# Mutating a nanobody against a DUF1476 domain-containing protein

Target, a DUF1476 domain-containing protein from Phycisphaerae: MSESGFERREEGFEAKFHAEGDQKFRLEMRRDKLFAQWVSGQLELSGEDAEAYAKTVIRADLQEPGDQDVIAKVQADLAAKGIEISAAELQEELDLCAEDAAAENG

Starting nanobody, numbered sequentially along the chain: QVQLQESGGGLVQAGGSLRLSCVASGRLDPNSLMVWFRQAPGKERKFVAAIDNVDTDYAESVKGRFTISRDNAKNTVHLQMNSLKPEDTAVYYCHSLDLKANEGYWGKGTQVTVSS

In silico complex, binder last:
């Protein structure tokens, strides 16, 4: 292992990694926000309660890569209110939110 | 419009501590989600810790060792890093996410190097 690798890689952390990571991150966060807005509607949340809920969805997505944690969290939240929506249906809505996040017509 | 500046990185021996700061140049919404990420050479950027106005979250690999905190009066977020390990070596980035404005901002990063 070489400590000098970090020095040679200052420029190797270059625009490519930052630009691609930043773009992917922004799209995921926007997708999560849109998804949380849809779920808030199902939970009959509005105003500050809906904003607080959206943050919980984003925080869940931050913990682990992939969609599974977000879907599981949302499904549990809905079930706690007596609303049963399958993981497949939730994934379908999340995918639509991803499309909206990528488009200006969100 | 908002610029974030990280500071407090450096070289430290394993077992040591560092305190990172992230200062915003403009007014941040106090309810913004503030996140620390880190990126080791050749790896993807990974979540470290997040804070909003009341709640905190941590990556499992740092729980119990790192503490995130926020000083809204100074537009500053801190990351207290204790019991540092060589695997904590990375560039640490601060990010602010304003859900109402649909805006996100990144800092330039600060290098943390933990020697064994």
């Amino acid at each position: 292992m070489s400590e000098s690798g970090f020095e040679r890689r200052e420029e190797g952390f270059e625009a490519k990694f930052h630009a691609e990571g930043d773009q992917k991150f922004r799209l995921e966060m926007r997708r999560d926000k849109l998804f949380a807005q849809w779920v808030s509607g199902q939970l009959e949340l509005s105003g500050e309660d809906a904003e607080a809920y959206a943050k919980t969805v984003i925080r869940a997505d931050l913990q682990e890569p992939g969609d599974q944690d977000v879907i599981a969290k949302v499904q549990a939240d809905l079930a706690a209110k007596g609303i049963e929506i399958s993981a497949a249906e939730l994934q379908e809505e999340l995918d639509l939110c991803a499309e909206d996040a990528a488009a200006e017509n969100g | 419009q908002v610029q974030l500046q990280e500071s407090g990185g450096g070289l430290v021996q394993a077992g040591g501590s560092l305190r990172l700061s992230c200062v915003a140049s403009g007014r941040l919404d106090p309810n913004s989600l503030m996140v620390w990420f880190r990126q080791a050479p050749g790896k993807e950027r990974k979540f470290v810790a997040a804070i909003d106005n009341v709640d905190t979250d941590y990556a499992e690999s740092v729980k119990g060792r790192f503490t995130i905190s926020r000083d809204n009066a100074k537009n500053t977020v801190h990351l207290q890093m204790n019991s540092l390990k060589p695997e904590d070596t990375a560039v640490y980035y601060c990010h602010s996410l304003d859900l109402k404005a649909n805006e996100g901002y990144w800092g330039k990063g600060t290098q943390v190097t933990v020697s064994s």

All structures and outcomes here are computed predictions, and none has been tested experimentally.

## 1. D57T and N102D

With D57T and N102D, the modelled interaction got stronger. In CDR2, T57 traded the aspartate's salt bridge with target R59 for a hydrogen bond and added packing against target Q63. In CDR3, D102 formed a salt bridge with target R30, which the asparagine had only grazed. Either mutation could explain the gain, and the pair became the reference.

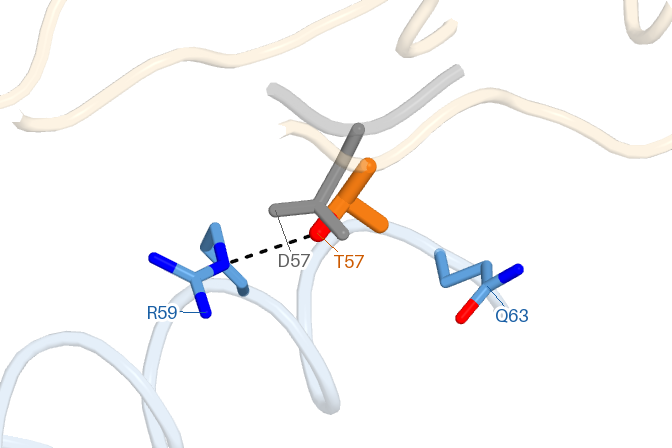
D57T beside target R59 and Q63, with the old side chain gray, the new one orange and target residues blue. The close-ups each come from a single predicted structure, whose polar contacts are dashed; the text goes by what most predictions agree on, which may be fewer bonds.

## 2. V35Q and D102L

V35Q with D102L was strongly disfavored by the calculation. In the reference, V35 in CDR1 lay against target L62 and D102 paired with target R30. The variant could not be placed with confidence, so its contacts are unknown. A polar group in a hydrophobic contact and a missing charge are both plausible costs.

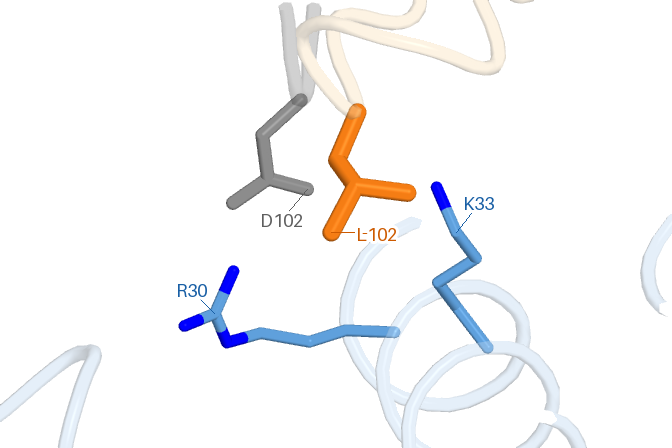
D102L with target R30 and K33.

## 3. D52Q and Y58L

The CDR2 pair D52Q and Y58L ranked far lower. Q52 still rested against target K55, but made a hydrogen bond to target R59 in place of a salt bridge. Y58's backbone hydrogen bond to target Q63 also disappeared. Leucine has the same backbone groups, so the loop may have shifted.

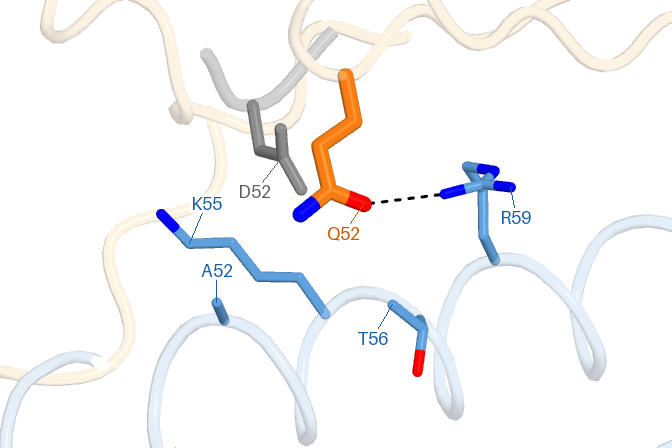
D52Q among target A52, K55, T56 and R59.

## 4. D52E and K100G

Combining D52E and K100G was predicted to be very damaging. E52 formed salt bridges with target K55 as well as R59, but binder A50 and T57 lost their packing on R59, and Y58 its bond to target Q63. In CDR3, glycine removed K100's salt bridge to target E51. The longer acid may have displaced its neighbors, though the lost lysine could matter as much.

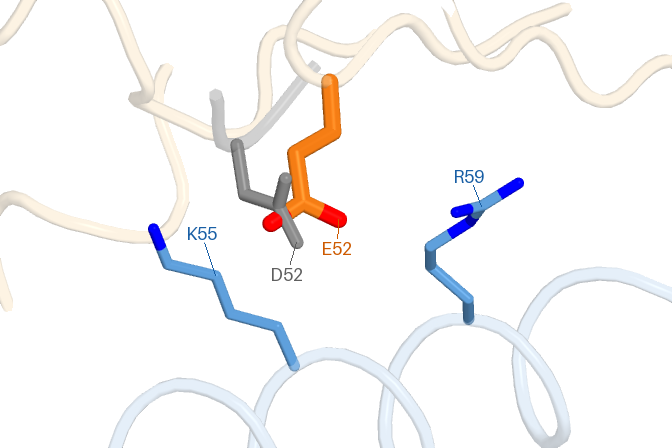
D52E with target K55 and R59.

## 5. L33G and Y58W

The variant carrying L33G and Y58W was predicted to bind far more weakly. L33 in CDR1 had packed against target I58 and R59, while Y58's backbone bonded to target Q63. No reliable binding mode emerged. Glycine probably left a hollow in the interface, but the bulky tryptophan cannot be ruled out.

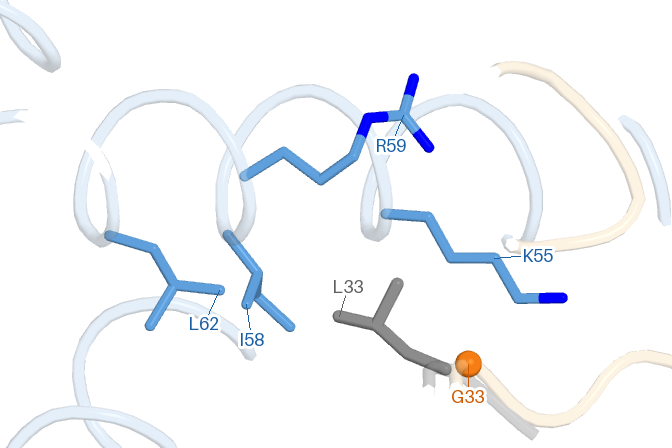
L33G facing target K55, I58, R59 and L62.

## 6. N31S and K100R

N31S and K100R together left the ranking about level. Position 31 in CDR1 bonded to target K55 through its backbone, which serine did equally well. R100 preserved the salt bridge to target E51 and added some packing there. The reference remained variant 1.

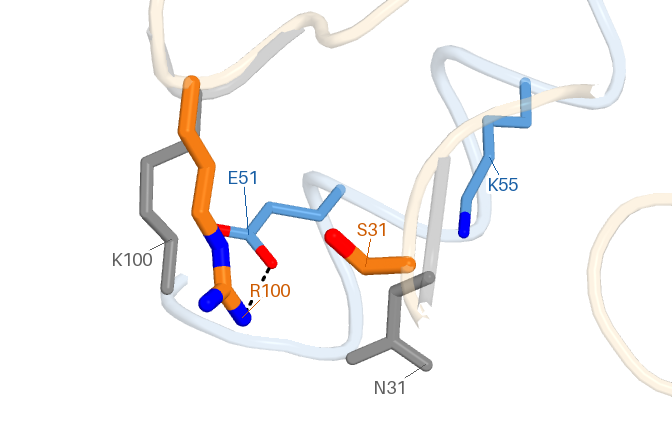
K100R and N31S with target E51 and K55.

## 7. D55Y

On its own, D55Y weakened the modelled interaction. The CDR2 aspartate had hardly reached target R59, whereas the tyrosine packed against it. Meanwhile, binder L33, A50 and T57 all lost their packing on that arginine. The ring seems to have gained its contact at their expense.

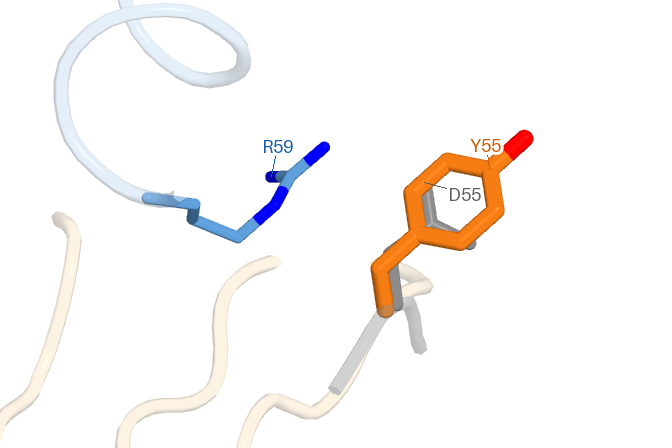
D55Y next to target R59.

## 8. L33I

The single mutation L33I was predicted to be advantageous. Isoleucine kept the contact with target I58 but leaned on target K55 instead of R59. In CDR2, N53 gained a hydrogen bond to target K55 and V54 settled against target A52, although binder F37, L97 and L99 each gave up some packing. The β-branched side chain may have seated CDR1 and CDR2 better along the target helix. This became the reference.

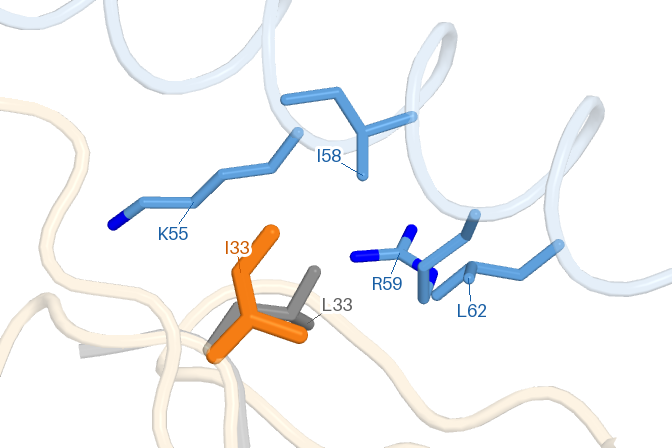
L33I with target K55, I58, R59 and L62.

## 9. D52S and D102L

D52S plus D102L ranked far below the reference. D52 had paired with target R59, and D102 by now with both target R30 and K33. Neither replacement can form a salt bridge, and the model found no convincing complex. D102L also featured in variant 2, making it a suspect, but it was never tried alone.

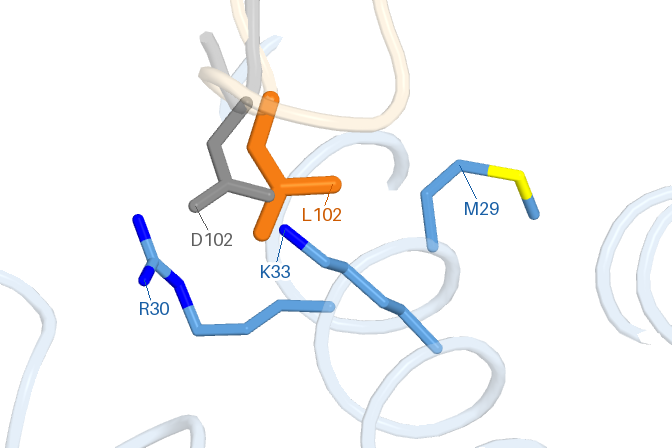
D102L near target M29, R30 and K33.

## 10. D55G and K100R

With D55G and K100R, the nanobody was predicted to bind more tightly. K100 had only brushed target K33 in this reference, and R100 restored the salt bridge to target E51. G55 remained marginal to the interface, but neighboring D52 now packed against target R59 and the T56 backbone hydrogen-bonded to it. Glycine may have let CDR2 fit closer, though the two effects were not separated. Both mutations were carried forward.

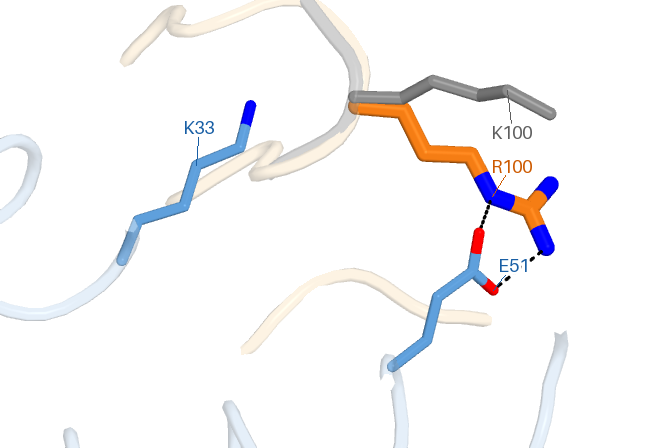
K100R with target K33 and E51.

## 11. T57S and L99A

The modelled interaction became much weaker with T57S and L99A. S57 held on to target R59 but no longer packed against target Q63. In CDR3, A99 kept the backbone hydrogen bond to target K33 but lost the leucine's contact with target I58. Binder D102 also lost its salt bridge to K33. Both mutations trimmed away nonpolar surface, more of it at position 99.

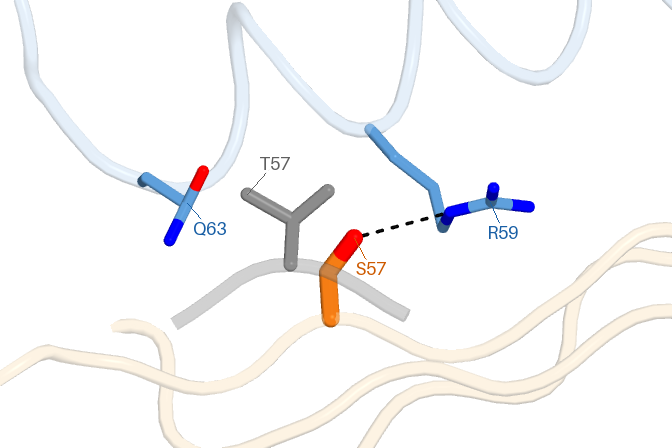
T57S beside target R59 and Q63.

## 12. L99I and E103I

L99I and E103I were predicted to be tolerated, with no real gain. I99 retained the backbone bond to target K33 and the packing on target I58, and also touched target K55. A large aliphatic residue of either shape seems to serve here. E103, also in CDR3, had only skimmed target R26, so little was lost when I103 made no lasting contact.

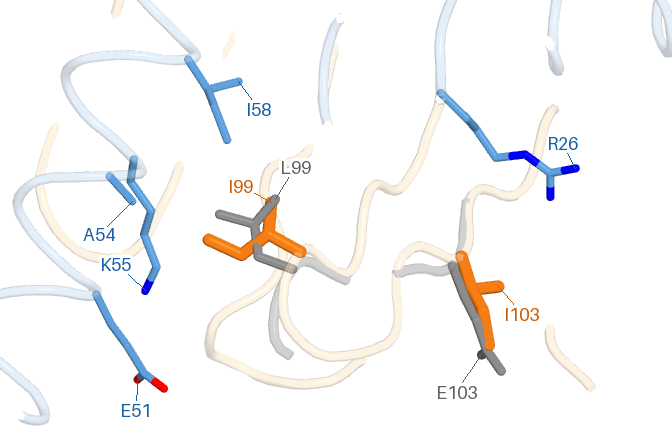
L99I and E103I with target R26, E51, A54, K55 and I58.

## 13. N31S and T57S

Pairing N31S with T57S made little difference to the ranking. S31 kept the backbone bond to target K55, and S57 again held target R59 while dropping its packing on Q63. Framework W106 also lost packing on target D22. Since T57S was tolerated here, L99A is the likelier cause of the large drop in variant 11.

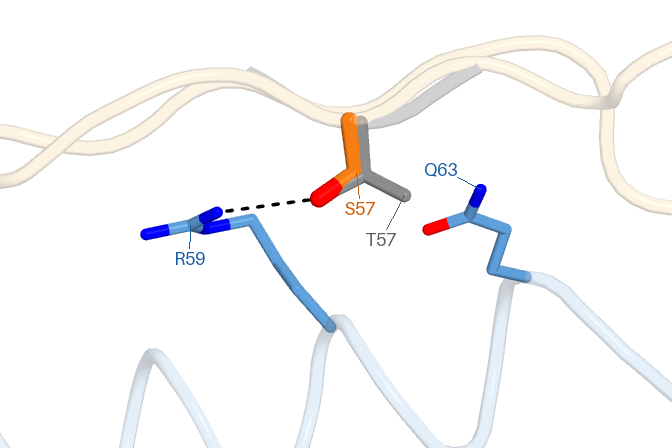
T57S with target R59 and Q63.

## 14. N31S and T57E

The calculation disfavored N31S with T57E. S31 behaved as before. E57 hydrogen-bonded to target Q63 instead of R59 and, despite its charge, formed no salt bridge. Binder A50 and D52 lost packing on R59, and T56 lost its backbone bond to it. This variant differed from variant 13 only at position 57, which points to the glutamate, perhaps too long for the space.

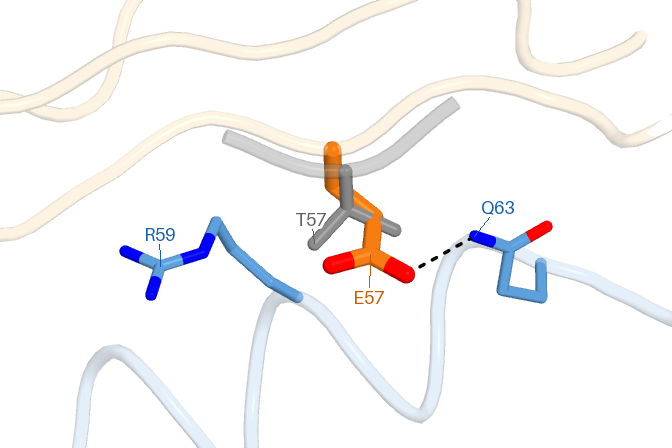
T57E with target R59 and Q63.

## 15. G55R and Y58T

G55R and Y58T sent the ranking sharply down. R55 packed against target R59, bringing like charges together, while T58 lacked the backbone bond to target Q63. Binder A50 and D52 lost packing on R59, and V35 on target L62. New CDR3 contacts with target K33 and K55 did not compensate. Repulsion, crowding and the loss of the tyrosine could each have contributed.

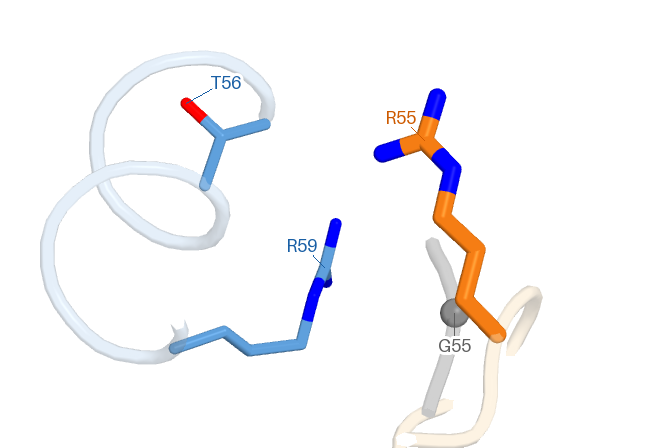
G55R near target T56 and R59.

## 16. V54Q and G104D

V54Q together with G104D was predicted to bind more weakly. Q54 packed against target A52, as valine had. In CDR3, D104 turned a glancing contact with target R26 into a salt bridge, and framework R45 gained one with target D22. These contacts do not explain the decline, and neither mutation was kept.

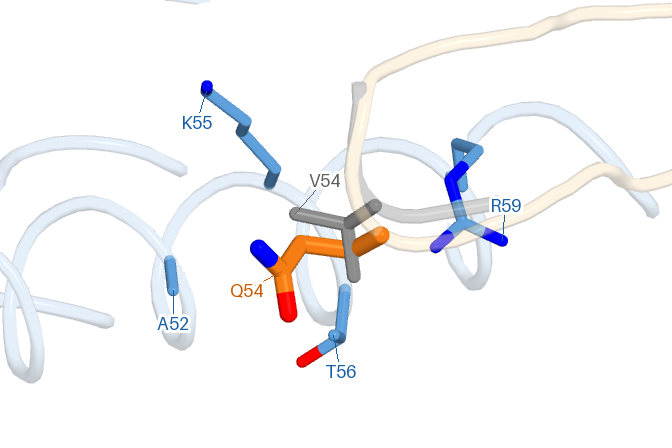
V54Q among target A52, K55, T56 and R59.

## The final design and what the predictions favor

The best design was variant 10, carrying L33I, D55G, D57T, K100R and N102D. It ranked far above the starting nanobody, with a confidently modelled interface.

Final sequence: QVQLQESGGGLVQAGGSLRLSCVASGRLDPNSIMVWFRQAPGKERKFVAAIDNVGTTYAESVKGRFTISRDNAKNTVHLQMNSLKPEDTAVYYCHSLDLRADEGYWGKGTQVTVSS

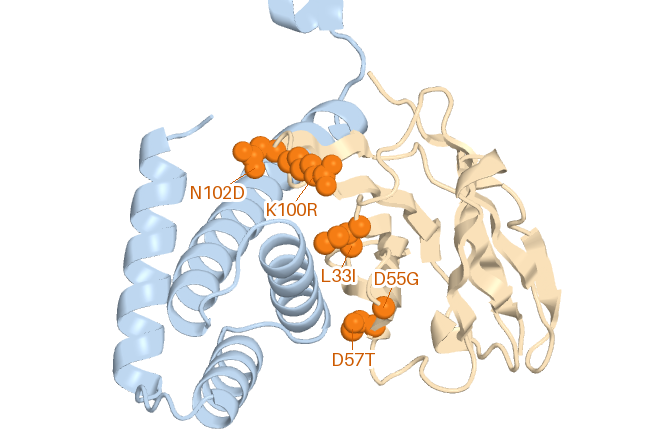
The final complex, with the target pale blue, the binder pale orange and side chains that differ from the start as orange spheres.

The predictions favor a compact CDR2 around target R59: aspartate at binder position 52, a small hydroxyl-bearing residue at 57, and glycine at 55. Every variant replacing D52 or Y58 ranked far lower, though each also carried another mutation.

They also favor hydrophobic cover for target I58 and L62, from isoleucine at binder position 33, leucine or isoleucine at 99, and V35. Binder F37, F47, H95, L97 and W106 extend the packing over target F25, M29 and L62, but were never varied.

Around this core, the preferred designs had a basic residue at binder position 100 for target E51, and aspartate at 102 near target R30 and K33. Positions 31 and 103 appeared more forgiving.

The calculations argue against long or bulky side chains at binder positions 55 and 57, against shrinking 33 or 99, and against removing the charges at 52, 100 or 102. Extra salt bridges were no guarantee of tighter predicted binding, and variants that loosened CDR2's packing around target R59 consistently ranked lower.